Design review of a nanobody against a BrnT family toxin

The site on this bacterial BrnT family toxin posed a problem of mixed chemistry. Aromatic and aliphatic side chains from helix and strand lay beside acidic and basic residues and loop backbone. A binder had to cover nonpolar surface while making up for the water it displaced from nearby polar groups.

Target sequence: MQWEWDDAKNVANTEKHGVSFEEALQVFTDPNGIEKEDLAHSTPKERRFWRTGRLKSGRIVTVVYTLQGDNIRLISAQERRRERREYEQAKKGAKG

Starting nanobody sequence: EVQLVESGGGLVQTGDSLRLSCAASGSDAAIDAMAWFRQAPGKQRELVARVILLNYTTYADFAKVRFTISRDTAKQTVYLQMSSLRPEDTAVYYCAVRILFDEYWGQGTQVTVSS

The two are predicted to dock like this:
């Protein structure tokens, strides 16, 4: 299993959103991360998901990804106002 | 530091079932993959089964029918349910987890299947 992405999309995402896919991987180690299936874009052959988590920089980023065999493919990464709000509200309600 | 503790191994007879467990501790980070490997005497370590992210599973051919991998994310625990065991399943079974690019391994648990 490995993490993968299109290099051109990584460059474009970095220029447009200020987040590289390398940096965005940090959302997957956040135990408070919120993950959902994107039912509107999922098909039986290709399921699509998004995960919102906190980067080491403190930014809260939402990553869109798909599963392709044993590989996890990143599609986009950006800060999203609604998902950040949901993340912050869930964190306030979750006590360790 | 991540610590993995396997349990559930032992001596059983052909046809029996066993359930292996592996609990991960020592890290707050989410685990993106959990797997079972096995190593029989004189053979190379081989994948048995793997589960990633939202329970996407992969099995070795010998395991597809007889073994089931599952995880309990809240307990950070992965299981291997083994049924219809055969002498050739005799091996040390190892739990492995991955956090991005870092792999962590358990000490192994012995499974011995007598004829």

All structures and effects on binding here were a prediction model's presumably reasonable guesses, not measurements. Residues are numbered sequentially along each chain, not by an antibody scheme. In each round, a script made substitutions in the incumbent, the best design so far, and the variant was compared with it.

Round 1 tried Leu53→Gly in CDR2, and predicted affinity decreased. The leucine had rested against the target's Phe28, Tyr65 and Ile72, whereas the glycine variant could not be placed reliably. Removing the side chain probably left this hydrophobic patch uncovered.

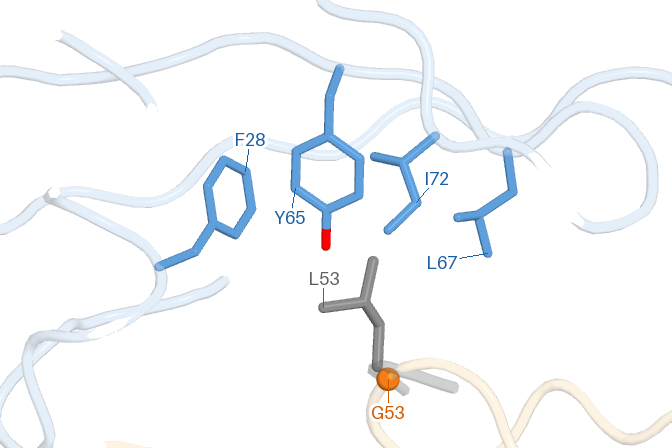
Leu53→Gly is laid onto the earlier pose beside target Phe28, Tyr65, Leu67 and Ile72, with the old residue gray, the new one orange and the target's residues blue. Throughout, dashed lines are the polar contacts of just the one model drawn; the text goes by what most predictions agree on, which may be fewer bonds.

Round 2 combined Ile52→Leu/Leu100→Val, in CDR2 and CDR3, and the modelled interaction got weaker. Ile52 had touched target Met1, and Leu100 had covered target Trp3, Leu25 and Thr29. No dependable pose emerged. Both substitutions preserved hydrophobicity, suggesting that shape or reach mattered, but neither could be blamed alone.

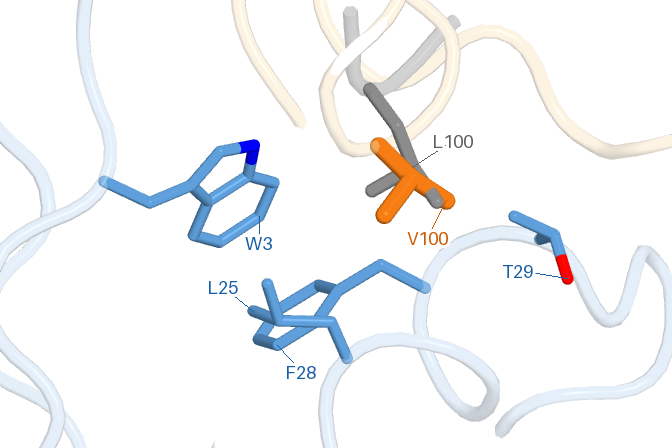
Leu100→Val is shown with target Trp3, Leu25, Phe28 and Thr29.

With Arg98→Pro in CDR3, round 3 lowered predicted affinity. Arginine had lain against target Met1 and hydrogen-bonded to its backbone. Proline cannot donate such a bond and may also have distorted the loop, though the variant's position was too uncertain to tell.

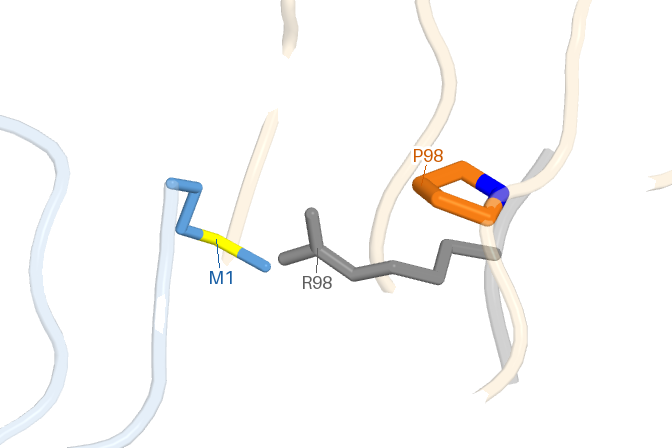
Arg98→Pro is laid onto the earlier pose beside target Met1.

Round 4 introduced Leu53→Ile/Tyr56→Arg in CDR2 and weakened the modelled interaction. Leu53 had met target Phe28, Tyr65 and Ile72, while Tyr56 had leaned on target Leu67. The new contacts could not be established. Altered branching at one position, new charge at the other, or both could have been responsible.

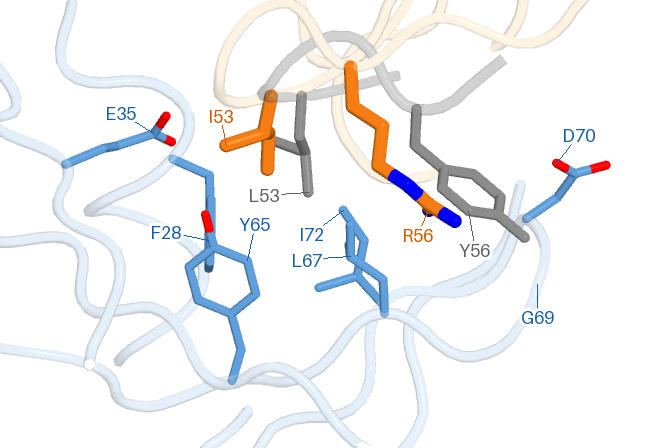
Leu53→Ile/Tyr56→Arg appears among target residues including Phe28, Tyr65, Leu67 and Ile72.

In round 5, Ile99→Leu in CDR3 decreased predicted affinity. Isoleucine had only grazed target Thr29, and the variant had no reliable pose, so the contacts did not explain the loss. The starting design remained the incumbent.

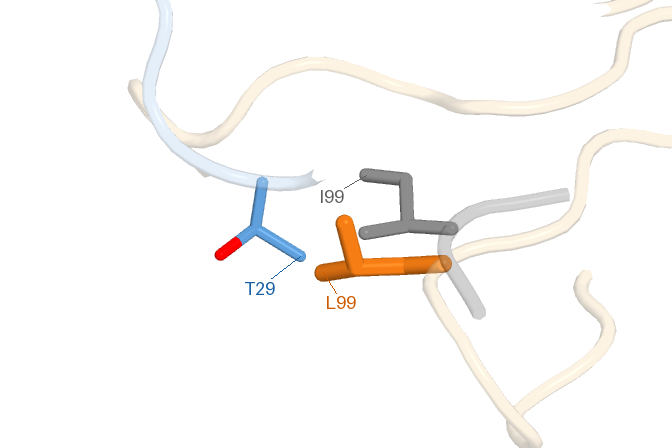
Ile99→Leu is shown near target Thr29.

Round 6 tried Tyr56→Asn in CDR2, and predicted affinity increased. Asparagine kept the contact that tyrosine had made with target Leu67 and added a hydrogen bond to the backbone of target Gly69. A short amide apparently suited this loop better than a large ring did. The variant became the incumbent.

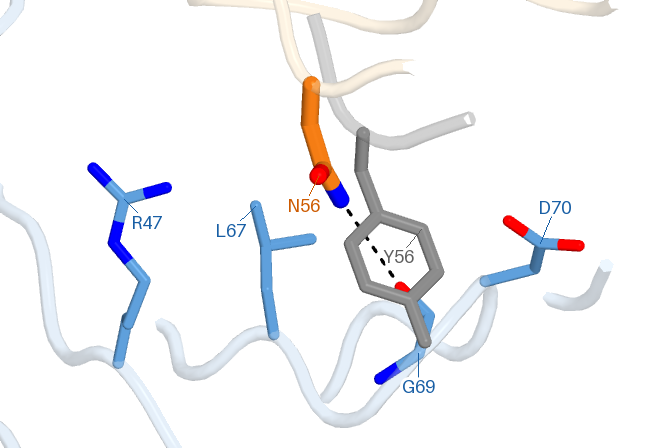
Tyr56→Asn is shown with target Arg47, Leu67, Gly69 and Asp70.

After Ala30→Ile in CDR1 in round 7, the modelled interaction got much weaker. Alanine had sat against target Thr29, their backbones joined by a hydrogen bond. The variant could not be positioned with confidence, but a bulky, branched side chain plausibly prevented so close an approach.

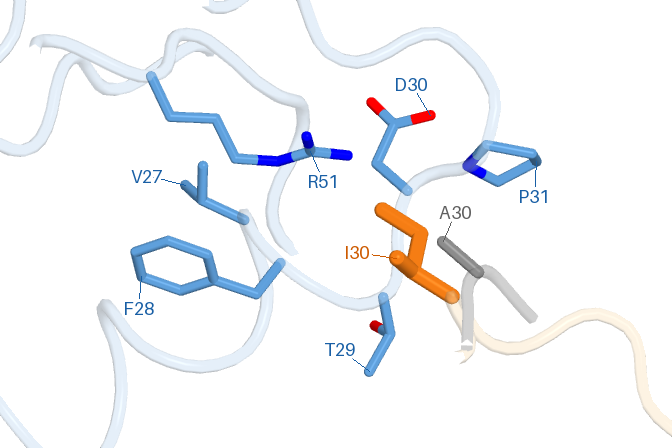
Ala30→Ile is laid onto the earlier pose near target Phe28, Thr29, Asp30 and Pro31.

Round 8 made Leu100→Asp in CDR3, and predicted affinity fell sharply. In the incumbent, leucine contacted target Trp3 and Thr29 and made a backbone hydrogen bond to Trp3. The aspartate variant gave no trustworthy complex. Burying a carboxylate against this largely nonpolar surface would probably have cost hydration with little in return.

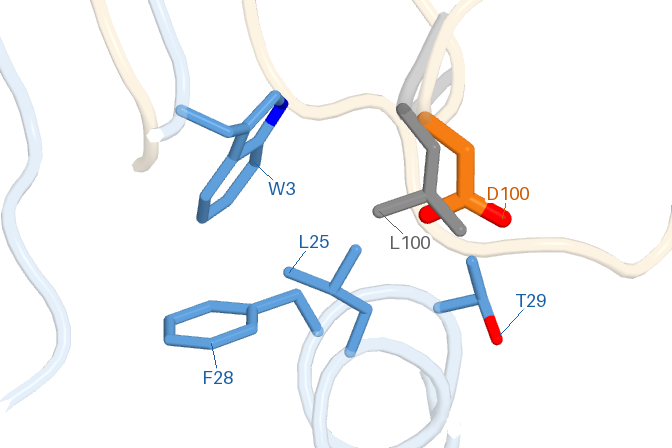
Leu100→Asp is overlaid on the earlier pose with target Trp3, Leu25, Phe28 and Thr29.

Round 9 combined Leu54→Val/Arg98→Lys, in CDR2 and CDR3, and the modelled interaction got stronger. Leucine had touched target Glu35 and Phe49, while valine touched only Glu35. Lysine lay against target Met1 as arginine had, and the binder's Asp32 gained a contact with Met1. These small shifts did not clearly explain the gain, and neither substitution was tested alone. Both were carried forward.

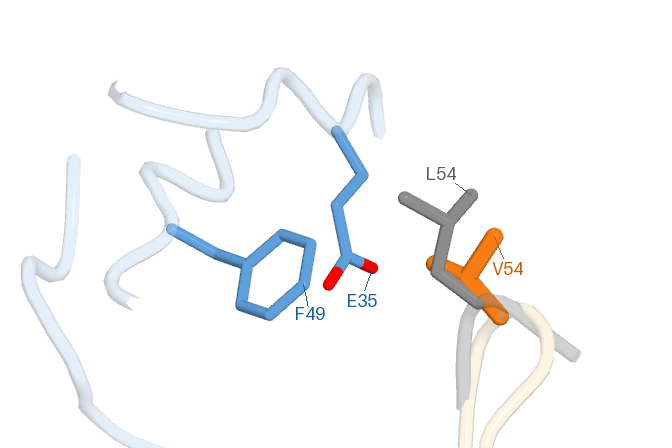
Leu54→Val is shown beside target Glu35 and Phe49.

In round 10, Leu100→Ser in CDR3 greatly weakened the modelled interaction. Leucine had covered target Trp3, Leu25 and Thr29, with its backbone bond to Trp3, and serine left the pose uncertain. Since serine is neutral, charge alone seemed unlikely to explain the earlier aspartate result. Loss of nonpolar bulk fitted both, as well as the paired substitution that included valine.

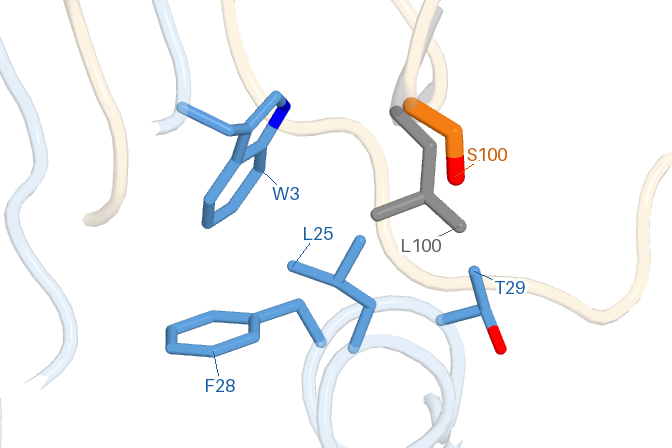
Leu100→Ser is laid onto the earlier pose with target Trp3, Leu25, Phe28 and Thr29.

Round 11 made Asp32→Asn in CDR1, and predicted affinity rose sharply. Asparagine retained aspartate's contacts with target Met1 and Trp3 and added a hydrogen bond to the backbone of target Phe28. The two side chains are nearly the same size, but the amide is neutral and can donate to a backbone carbonyl. Both properties probably helped in these nonpolar surroundings. Asn32 joined the incumbent.

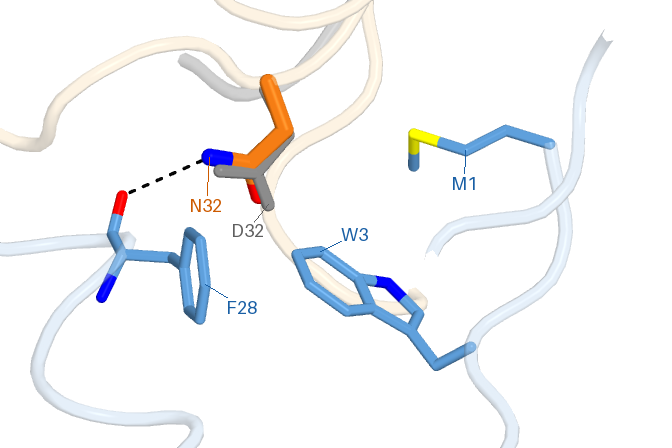
Asp32→Asn is shown with target Met1, Trp3 and Phe28.

With Phe101→Gly in CDR3, round 12 weakened the modelled interaction. The ring had lain against target Trp3 and Leu25, whereas glycine made no lasting contact. The binder also lost Leu100's backbone bond to Trp3 and Leu53's contact with target Leu67, suggesting that the ring helped seat other parts of the interface.

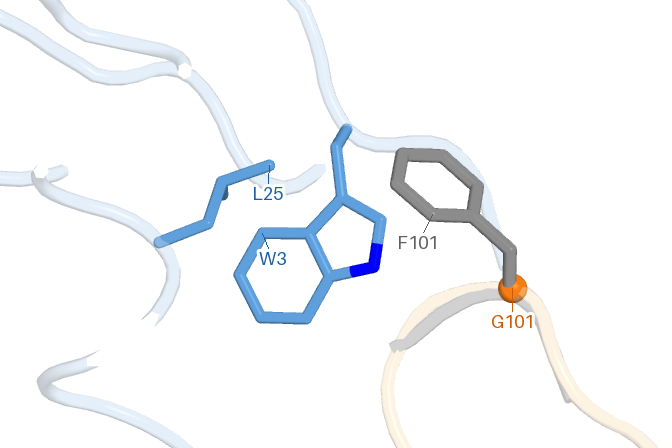
Phe101→Gly appears beside target Trp3 and Leu25.

Round 13 tried Arg50→Pro in CDR2 and produced a large decrease in predicted affinity. Arginine had formed a salt bridge with target Asp70, and no convincing pose was found for the variant. Proline removed the charge and may also have disrupted the binder's backbone, effects that could not be separated.

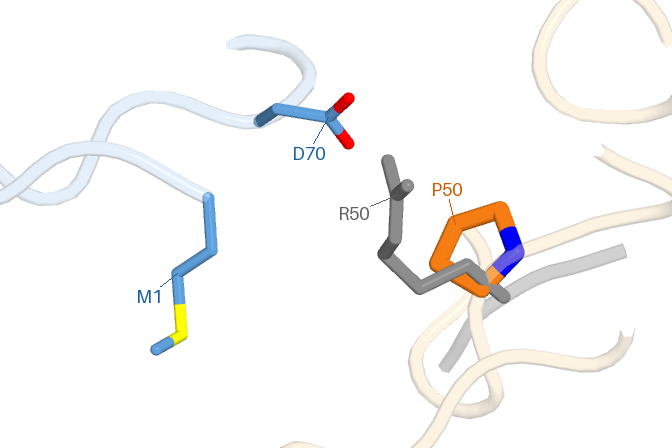
Arg50→Pro is overlaid on the earlier pose near target Met1 and Asp70.

Ile52→Pro followed in round 14, also in CDR2, and the modelled interaction got far weaker. Isoleucine by then contacted target Met1, Asp70 and Ile72. The variant's placement was unresolved, but proline's rigid ring probably could not reproduce that packing or preserve the local backbone shape.

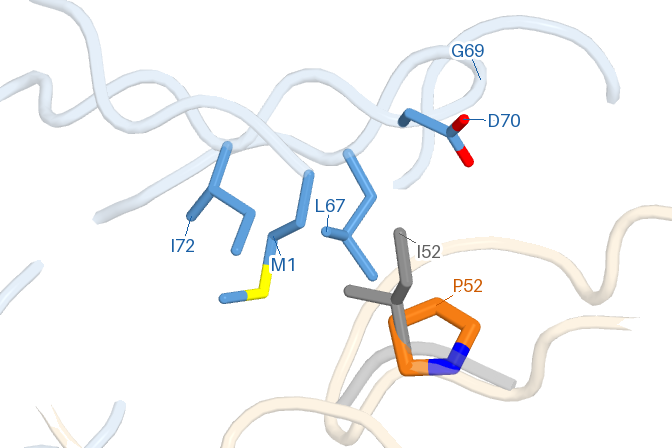
Ile52→Pro is laid onto the earlier pose among target Met1, Leu67, Gly69, Asp70 and Ile72.

In round 15, Phe101→Tyr in CDR3 left predicted affinity essentially unchanged. Tyrosine met target Trp3 and Leu25 just as phenylalanine had. Taken with the glycine result, this suggested that the ring supplied the useful packing and the hydroxyl added little. The incumbent kept Phe101.

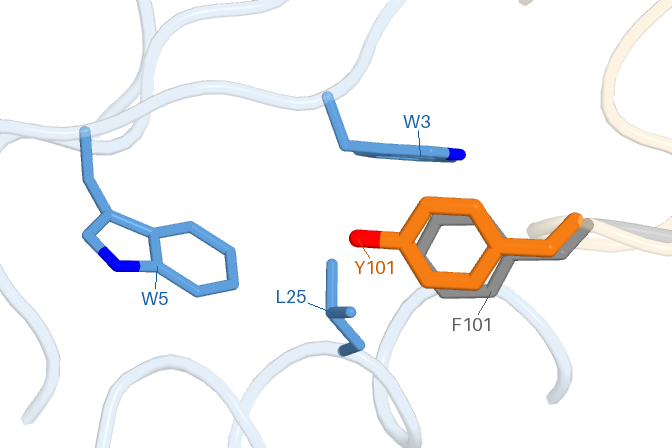
Phe101→Tyr is shown with target Trp3, Trp5 and Leu25.

Round 16 made Leu53→Ser in CDR2, and predicted affinity dropped steeply. Leucine had nestled against target Phe28, Tyr65, Leu67 and Ile72, while the serine variant lacked a reliable pose. A small polar group was presumably a poor match for this hydrophobic cluster, in keeping with the earlier loss with glycine.

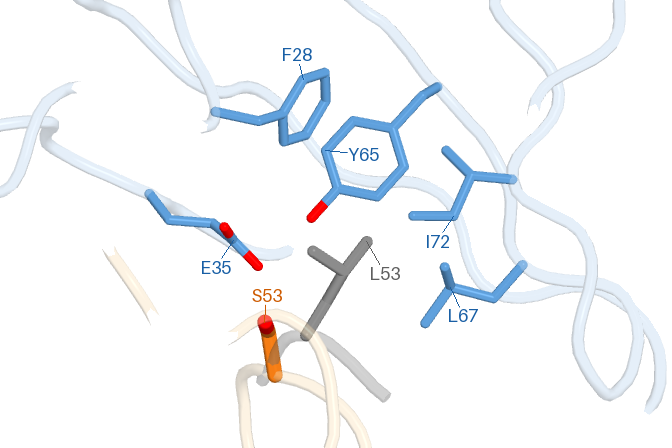
Leu53→Ser appears among target Phe28, Glu35, Tyr65, Leu67 and Ile72.

With Asn32→Leu in CDR1 in round 17, the modelled interaction became much weaker. Leucine still touched target Met1, Trp3 and Phe28 but lacked the hydrogen bond to Phe28's backbone. The binder's Ala29 gained contact with target Thr29, while its Ala33 lost target Met1 and its Ile52 lost target Ile72. Aspartate and leucine both fared far worse than asparagine, which pointed to hydrogen-bond donation as more important than neutrality alone.

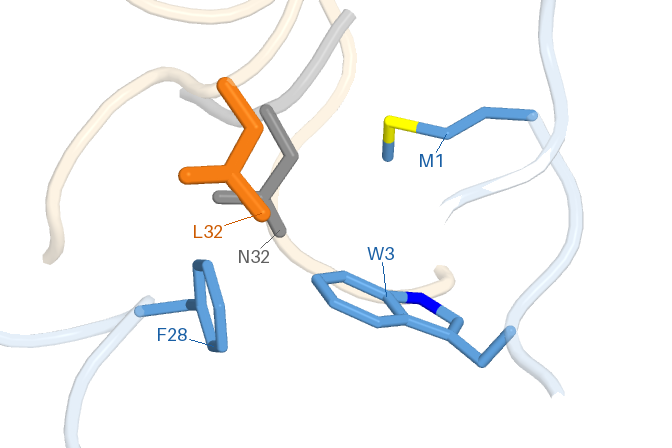
Asn32→Leu is shown beside target Met1, Trp3 and Phe28.

Round 18 tried Asn55→Lys in CDR2, and predicted affinity decreased. Asparagine had only brushed target Arg47. Lysine found no consistent partner, and the binder's Leu53 lost contact with target Leu67. Repulsion between lysine and Arg47 may have shifted the loop.

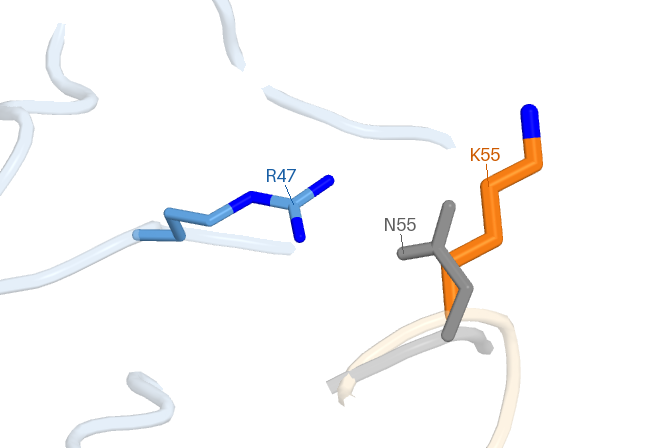
Asn55→Lys is shown near target Arg47.

The best design overall was the incumbent from round 11, carrying Asp32→Asn/Leu54→Val/Tyr56→Asn/Arg98→Lys. Its predicted affinity was far higher than that of the starting design, and its interface was modelled with confidence. In that complex, Val54 touched both Glu35 and Phe49 of the target, and Asn56 kept its bond to target Gly69 but no longer rested on Leu67. The binder's Thr58 also hydrogen-bonded to target Asp70.

Final nanobody sequence: EVQLVESGGGLVQTGDSLRLSCAASGSDAAINAMAWFRQAPGKQRELVARVILVNNTTYADFAKVRFTISRDTAKQTVYLQMSSLRPEDTAVYYCAVKILFDEYWGQGTQVTVSS

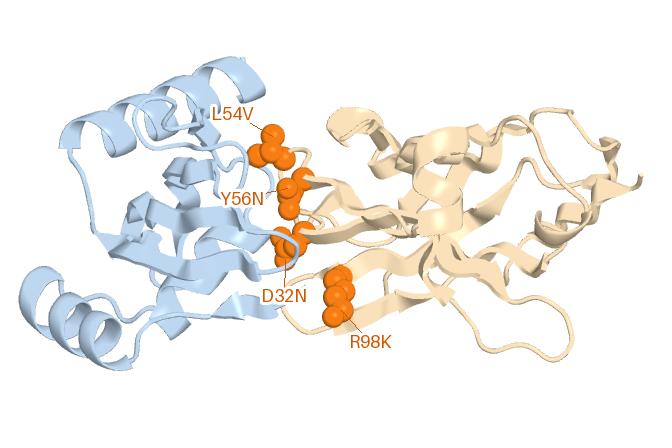
The whole final complex is shown with the target pale blue, the binder pale orange and the side chains that differ from the start as orange spheres.

The predictions favored a binder that covered the target's hydrophobic patches and offered hydrogen bonds to the backbone beside them. Leucine at binder position 53 suited the target's Phe28, Tyr65, Leu67 and Ile72, while leucine at 100 and phenylalanine or tyrosine at 101 suited its Trp3 and Leu25. Asparagine was preferred at 32, where it reached the backbone of target Phe28 and gave the largest predicted gain, and at 56, where it reached that of target Gly69. The predictions also favored keeping a small Ala30 against target Thr29, a positive Arg50 opposite target Asp70 and a nonpolar Ile52 by target Met1 and Ile72, although few alternatives were tried there. Val54 and Lys98 were supported only as a pair. The changes to avoid, as modelled, were small or polar residues at 53 and 100, glycine at 101, a bulky side chain at 30, loss of the hydrogen-bond donor at 32, lysine at 55, leucine at 99, and proline at 50, 52 or 98.